Designing a minibinder against a TrmB-domain protein

The target was a protein from an unclassified Chloroflexota bacterium, annotated as containing the N-terminal domain of the transcription regulator TrmB. The sequence used may represent only one domain of it.

Target sequence: MSSQVLQADAMRNSKVRPWTFLTYHGRVLVYLVKHPQATCREIAQEAGVTERAIQKVIHDLIADGYIIRQKVGRGNNYQIHPELPMRHRMEREHAVGDLIRALG

The site considered here combined helical surface with adjoining loops and offered hydrophobic, polar and charged groups. The binder was a helical miniprotein of 73 residues.

Starting binder sequence: GPSEEEAEYIRNNLWLLIDTYDPKDPENARETRREVREFAAELARRGGDSEADREAREALQAMRELLEADEAE

In silico complex, binder last:
């Protein structure tokens, strides 16, 4: 196992990292279901992180096809694809719509 | 209060930088390094000793180790 892989695993599993049930990706996805025209500023305020961090999260969600961003006037509308599978192999038998229904 | 909330903000952003860091994307890597430097400077200016400040410093150290491992490659 390479040095990078060992260090990445240690950081993800650090006992000092405050844990939560969801990653920011999951939180933003669920938030956008309820607030499909939310701005990055609004999402950042709710999530307690920077707008740039939210832009990176949204970029990831778009890149993997979980959401589509459409311009509506001066803002955006987000459409979620609830039929796509969860990402982790322990969860992949479920569509992301199952998460949305549980929390949305 | 507000000072602790600021430290929590820094902590949360540093852990999110770890989650979104992509060393194979030069623009992402460059931006991540810049943001890490900015948060490090902010933590130093705060000089705080709350639990959130300690957690933020730990996230910063974790991010630095990740970045150093990439430079060694």
């Amino acid at each position: 196992m390479s040095s990078q892989v060992l260090q990445a695993d240690a950081m993800r599993n650090s006992k000092v990292r405050p844990w939560t049930f969801l990653t920011y990706h999951g939180r933003v996805l669920v938030y956008l279901v309820k607030h499909p025209q939310a701005t990055c500023r609004e999402i950042a305020q709710e999530a307690g992180v920077t707008e740039r961090a939210i832009q990176k999260v949204i970029h990831d969600l778009i890149a993997d096809g979980y959401i589509i961003r459409q311009k509506v006037g001066r803002g955006n509308n987000y459409q979620i694809h609830p039929e796509l599978p969860m990402r982790h192999r322990m969860e992949r038998e479920h569509a992301v719509g199952d998460l949305i229904r549980a929390l949305g | 209060g507000p000072s602790e909330e600021e430290a929590e903000y820094i902590r949360n952003n540093l852990w999110l930088l770890i989650d979104t860091y992509d060393p194979k994307d030069p623009e992402n890597a460059r931006e991540t390094r810049r943001e890490v430097r900015e948060f490090a400077a902010e933590l130093a200016r705060r000089g705080g000793d709350s639990e959130a400040d300690r957690e933020a410093r730990e996230a910063l150290q974790a991010m630095r180790e990740l970045l150093e491992a990439d430079e060694a490659e």

All structures, and all judgments of whether a change strengthened, weakened or preserved binding, came from computation rather than experiment. Each round introduced mutations into the best design so far, initially the starting binder, which could not be placed on the target with confidence.

In round 1, the Glu31Leu/Arg34Ala/Glu35His/Leu66Gln variant was predicted to engage the target less strongly than the starting binder did. It removed three charged side chains from the binder's second helix and made a hydrophobic position in the third helix polar. Neither design had a reliable pose, so the loss could not be traced to any contact.

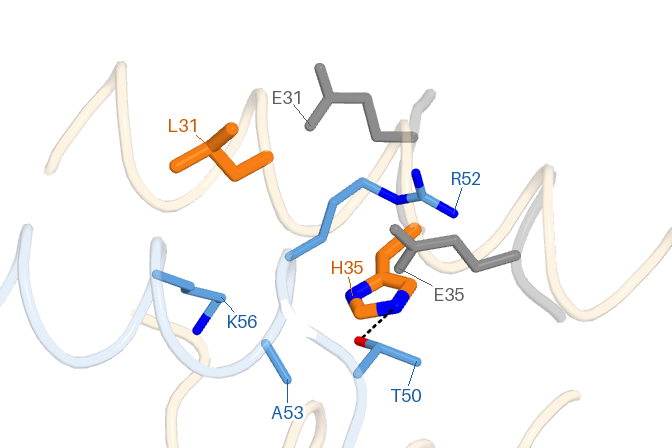
Binder mutations Glu31Leu and Glu35His with target Thr50, Arg52, Ala53 and Lys56; in the close-ups, old side chains are gray, new ones orange and target residues blue. These views use one predicted model apiece and draw its polar contacts as dashes; some don't hold up in repeat predictions, and the text doesn't count them.

In round 2, the Asn13Ser/Leu16Asn variant was expected to lose affinity. Both mutations lay in the first helix, where one shortened a polar side chain and the other exchanged a hydrocarbon for an amide. The placement of the binder remained uncertain and offered no explanation.

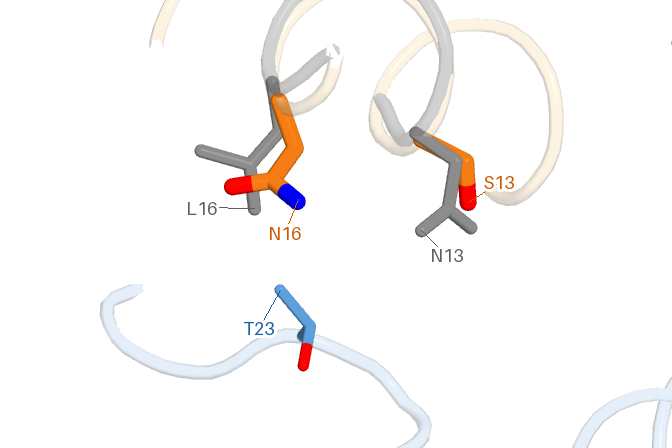
Leu16Asn and Asn13Ser with target Thr23, the old binder laid onto the new pose.

In round 3, once Leu17Arg was made, the binder was modelled to grip the target more loosely. A long, charged side chain replaced a leucine in the first helix. Binder position 17 may have needed hydrophobic character, but there were no dependable contacts to confirm this.

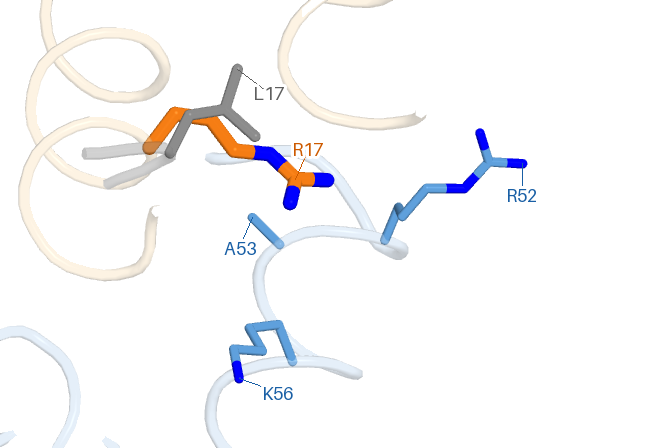
Leu17Arg with target Arg52, Ala53 and Lys56.

In round 4, the Leu16Ala/Glu31Tyr/Glu35Ile variant was a weaker binder by prediction than the starting design. It trimmed a side chain in the first helix and removed the same two second-helix acids as round 1. The recurrence suggested that those acids might be useful, although neither had been changed alone and no pose was established.

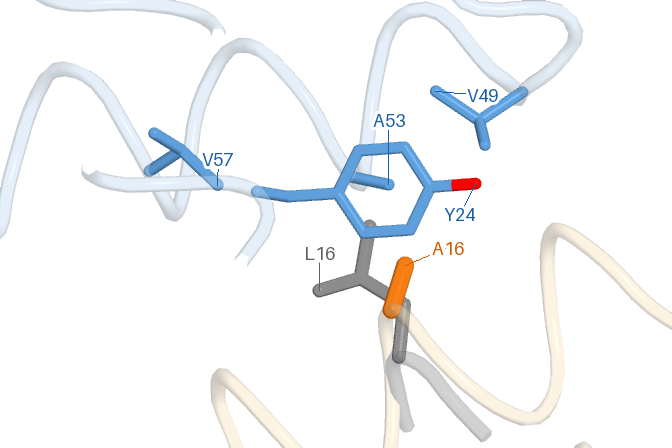
Leu16Ala with target Tyr24, Val49, Ala53 and Val57.

In round 5, the computed binding of the Asn13Asp/Trp15Tyr/Ala62Tyr/Leu66Ile variant roughly paralleled that of the starting design. The first helix gained an acid and a smaller aromatic ring, while the third gained a ring and a β-branched residue. With the pose still unresolved, small effects could not be distinguished from opposing ones. The variant was not kept.

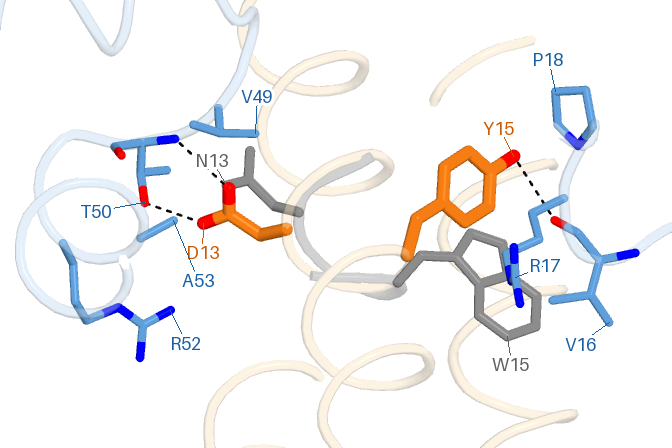
Asn13Asp and Trp15Tyr with target Val16, Arg17, Pro18, Val49, Thr50, Arg52 and Ala53.

In round 6, the Ala62Val/Asp70Ser variant was predicted to engage the target about as strongly as the starting binder did. Adding a little bulk and removing a charge in the third helix did not settle the binder onto the target, and both mutations were dropped.

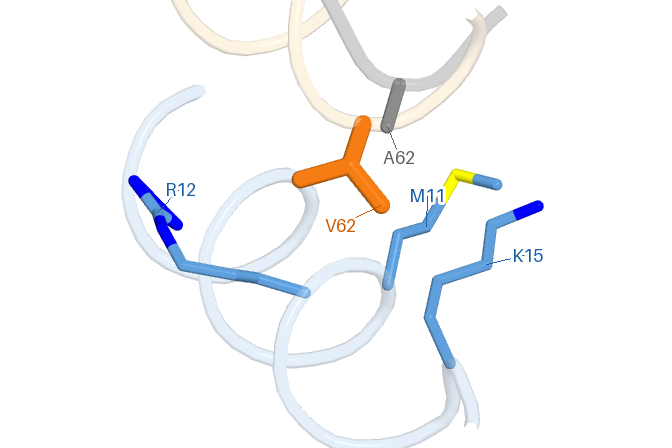
Ala62Val with target Met11, Arg12 and Lys15.

In round 7, the Asn12Asp/Asp19Gly/Glu35Ile/Glu65Lys variant was expected to lose affinity. It altered charges on all three helices and put glycine, a poor helix former, into the first. Any of these changes could have contributed, and the uncertain pose did not discriminate among them.

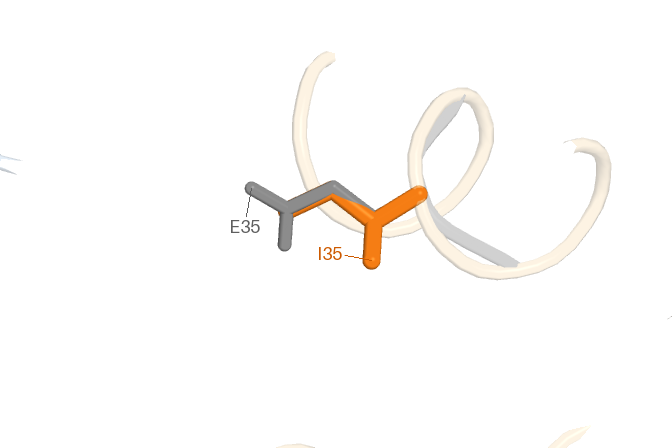
Glu35Ile, the old binder laid onto the new pose, with no target residue close enough to be drawn.

In round 8, with Glu35Arg/Ala69Trp in place, the modelled grip on the target was looser. These mutations reversed a charge in the second helix and added a large ring to the third, again without a trustworthy pose. Every variant lacking binder Glu35 had now fared worse, though always with other mutations present. The starting binder remained the best design so far.

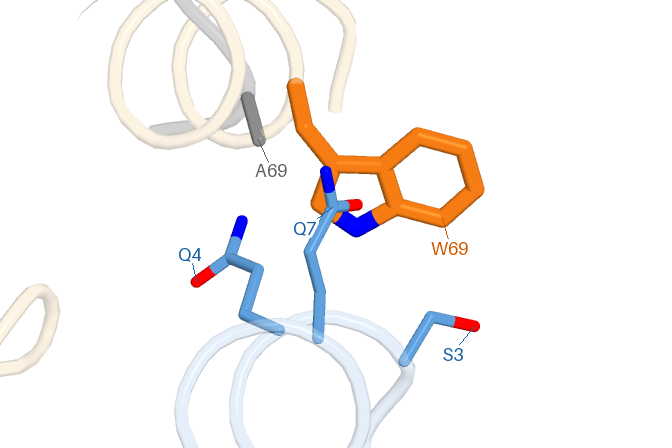
Ala69Trp with target Ser3, Gln4 and Gln7.

In round 9, the Trp15Tyr variant was a stronger binder by prediction and became the best design so far. A pose could now be assigned, in which the new tyrosine, on the first helix, grazed target Pro18 and Tyr24. Such light contact hardly explained the gain, but the smaller ring may have let the helix sit where tryptophan did not fit. The same mutation had brought no net benefit in round 5, showing how a useful change can be hidden by its companions.

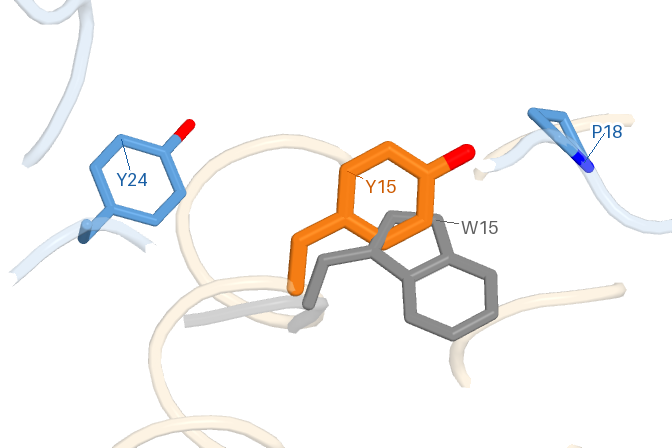
Trp15Tyr with target Pro18 and Tyr24, the old binder laid onto the new pose.

In round 10, the computed binding of the Tyr9Thr/Asn12Arg/Thr20Tyr/Glu58Tyr variant fell far below that of the best design so far, and the pose became unreliable again. Before mutation, binder Tyr9 had rested on target Gly48, Val49 and Thr50, and binder Asn12 had hydrogen-bonded to the backbone of target Gly48. Binder Thr20 had lightly touched target His25, Lys56, Val57 and Asp60, while binder Glu58 had brushed target Ser14 and Val16. Lost packing, a lost hydrogen bond and crowding by the new rings were all plausible causes, but none was isolated.

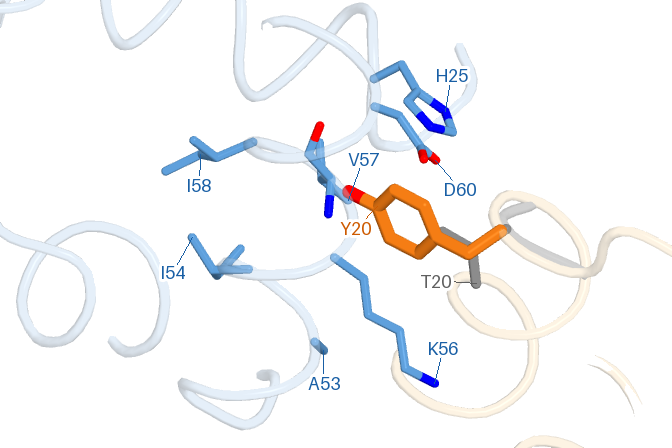
Thr20Tyr with target His25, Ala53, Ile54, Lys56, Val57, Ile58 and Asp60, the variant laid onto the earlier design's pose.

In round 11, the Ala62Tyr variant was predicted to engage the target more strongly than the best design so far, and it was carried forward. The alanine, in the third helix, had made no consistent contact, whereas the tyrosine lay against target Val16, Arg17 and Pro18. Its ring presumably reached a loop surface that a methyl group could not. Elsewhere, binder Asn12 gained a hydrogen bond to the backbone of target Ala47, and binder Ile18 came to rest on target Pro18.

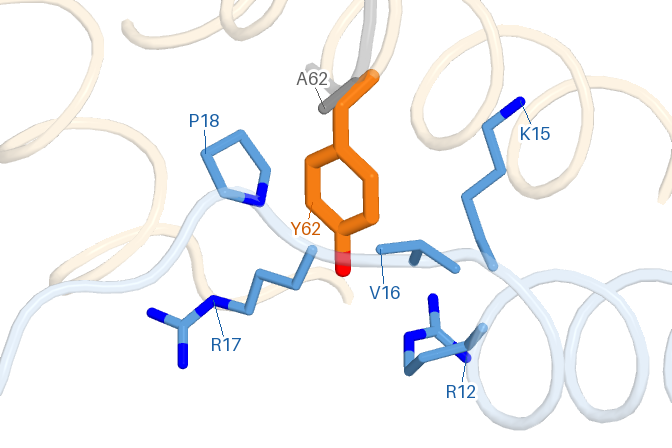
Ala62Tyr with target Arg12, Lys15, Val16, Arg17 and Pro18, the old binder laid onto the new pose.

In round 12, the Leu16Val/Glu31Asp variant was expected to gain affinity, and it became the best design so far. Binder Leu16 had packed against target Tyr24, Val49, Ala53 and Val57; valine retained only Tyr24 and Ala53. However, binder Tyr15 now packed against target Tyr24, and binder Thr20 against target Val57, as though the shorter side chain allowed a closer fit. On the second helix, Glu31 had leaned on target Arg52 and formed a salt bridge with it, whereas Asp31 paired with both Arg52 and Lys56. Either the repacking or the charge pairing could have produced the gain.

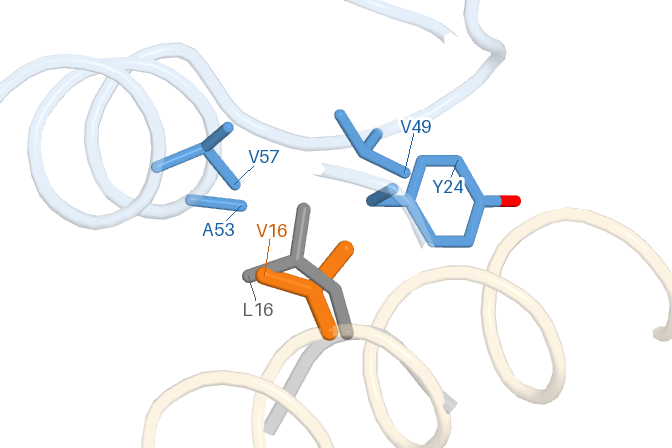
Leu16Val with target Tyr24, Val49, Ala53 and Val57.

In round 13, once Glu8Arg/Tyr9Ile/Asn13Asp was introduced, the binder was modelled to grip the target more tightly, and all three first-helix mutations were kept. Glu8 had made no lasting contact, and the arginine only skimmed target Gly48. Binder Ile9 kept the tyrosine's packing on target Val49 but not on Gly48. Binder Asp13, like the asparagine before it, hydrogen-bonded to both the backbone and side chain of target Thr50, and its packing shifted from Val49 to Thr50. A carboxylate may have been the better acceptor there, although it was not tested alone. Meanwhile, binder Tyr15 moved from target Tyr24 to Arg17, binder Ile18 lost its packing on target Pro18, and binder Tyr62 lost contact with target Lys15.

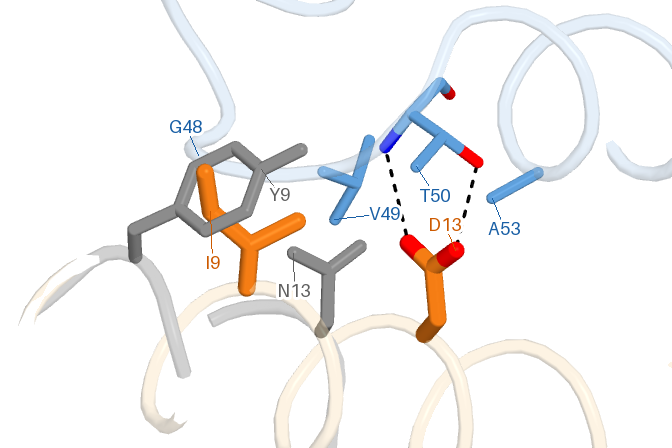
Asn13Asp and Tyr9Ile with target Gly48, Val49, Thr50 and Ala53.

In round 14, the Gly1Ser/Ile18Ala/Asp22Arg/Glu58Ala variant was a stronger binder by prediction and became the best design so far. Binder position 1 made no steady contact in either form. In the first helix, Ile18 had brushed target Val16 and the alanine brushed target Arg17, while in the third helix Glu58Ala removed a faint contact with target Val16. The clearest change was in the loop after the first helix, where Asp22 had lacked a partner and Arg22 formed a salt bridge with target Asp60. This charge reversal was the likeliest source of the gain, though the four mutations were not separated.

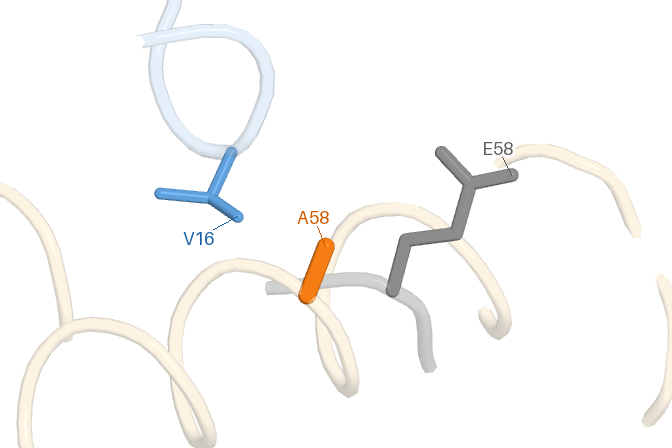
Glu58Ala with target Val16.

In round 15, the computed binding of the Glu65Asp variant paralleled that of the best design so far, which was retained. The third-helix glutamate had only grazed target Met11, and the shorter aspartate made no regular contact. Binder Tyr15 gained packing on target Pro18 without evident net benefit. Position 65 appeared to be peripheral.

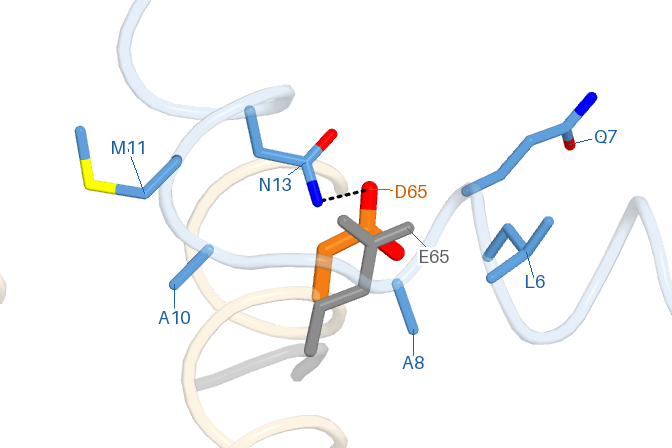
Glu65Asp with target Leu6, Gln7, Ala8, Ala10, Met11 and Asn13.

In round 16, the Ala44Arg/Gln61Arg variant was predicted to engage the target about as strongly as the best design so far, and it was not adopted. These positions, in the second and third helices, had no stable contact with the target before or after mutation. Added positive charge seemed to do little without a partner.

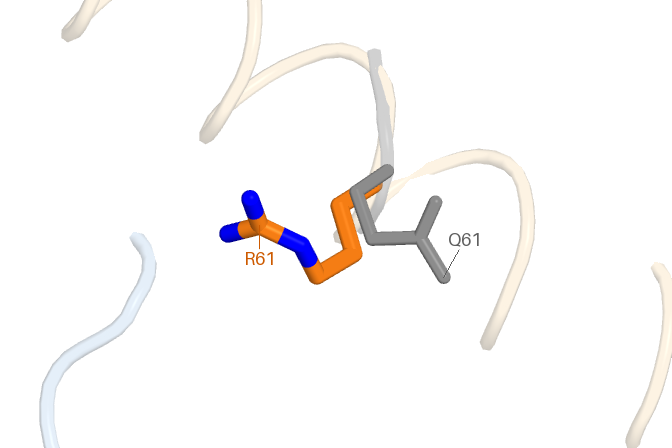
Gln61Arg, with no target residue close enough to be drawn.

In round 17, the Ala72Ser variant was expected to keep roughly the affinity of the best design so far, and it too was set aside. Neither alanine nor serine at this end of the third helix touched the target consistently, so the new hydroxyl apparently had nothing to contribute.

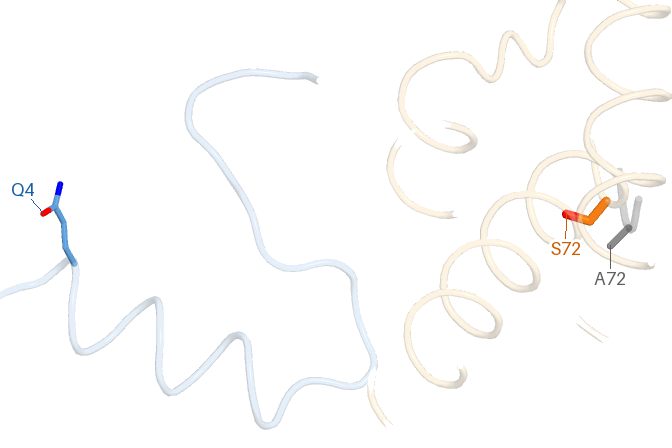
Ala72Ser with target Gln4.

In round 18, with Asp13Leu/Glu65Asn in place, the modelled grip was far looser than that of the best design so far. Binder Leu13 packed against target Val49 and Thr50 but could not form the aspartate's hydrogen bonds to Thr50, and binder Ile9 lost its hold on target Val49. Binder Asn65 lightly touched target Arg12 as well as Met11, and binder Tyr15 gained packing on target Pro18. Because position 65 had tolerated shortening in round 15, the leucine was the more probable cause: it would have covered polar groups on the target without satisfying them.

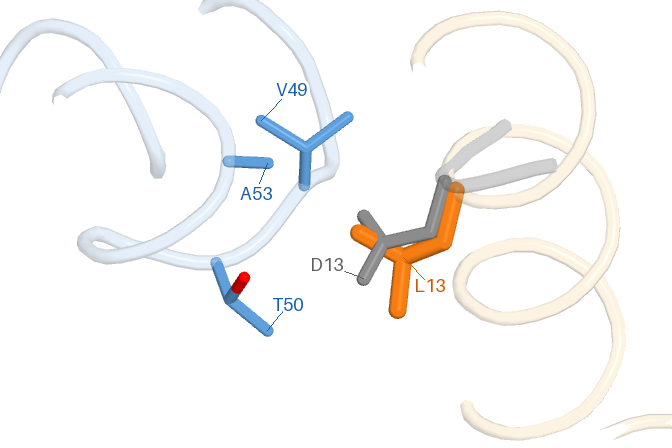
Asp13Leu with target Val49, Thr50 and Ala53.

The best design overall was that of round 14, combining the mutations of rounds 9, 11, 12, 13 and 14. It was predicted to bind far better than the starting binder, and its interface was modelled with confidence.

Final binder sequence: SPSEEEARIIRNDLYVLADTYRPKDPENARDTRREVREFAAELARRGGDSEADREARAALQYMRELLEADEAE

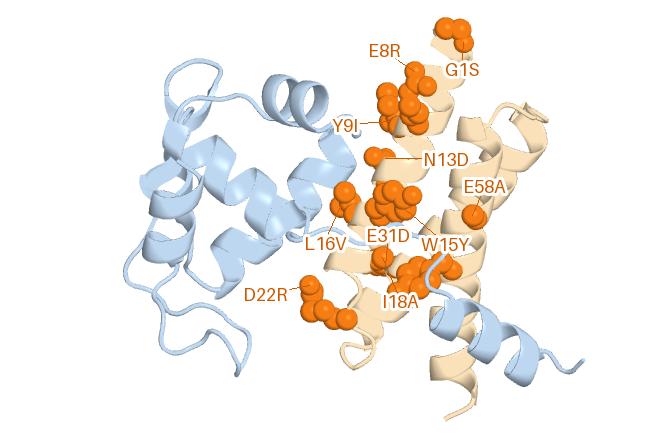
The whole final complex, with the target pale blue, the binder pale orange and side chains that differ from the start as orange spheres.

The predictions favored an interface carried mainly by the binder's first helix. Against the target loop from Gly48 to Thr50, they favored hydrophobic Ile9 on Val49, the Asn12 amide bonded to the backbone of Gly48, and a short hydrogen-bond acceptor, Asp13, at Thr50. Farther along, they favored moderate size: binder Tyr15 on target Arg17, binder Val16 on target Tyr24 and Ala53, and binder Thr20 on target Lys56. Tyrosine at binder position 62 helped when introduced beside the target's Val16 to Pro18 loop, although it was not among the principal final contacts.

Around this core, the predictions favored complementary charges. Binder Asp19 paired with target Arg17, while also packing on Thr23 and hydrogen-bonding to the backbone of Tyr24, and binder Arg22 paired with target Asp60. Target Arg52 and Lys56 suited acids on the second helix, with Glu35 supplying the final salt bridges that Asp31 had made earlier. Binder Arg34 remained close to the like charge of target Arg52, a possible liability never tested alone.

The single mutations argued against tryptophan at binder position 15 and arginine at 17. With less certainty, the combined mutations argued against a hydrophobic residue at 13, alanine or asparagine at 16, a bulky ring at 20 and removal of the acid at 35. The changes tried at the peripheral positions 44, 61 and 72, like the shortening at 65, left predicted binding essentially unchanged.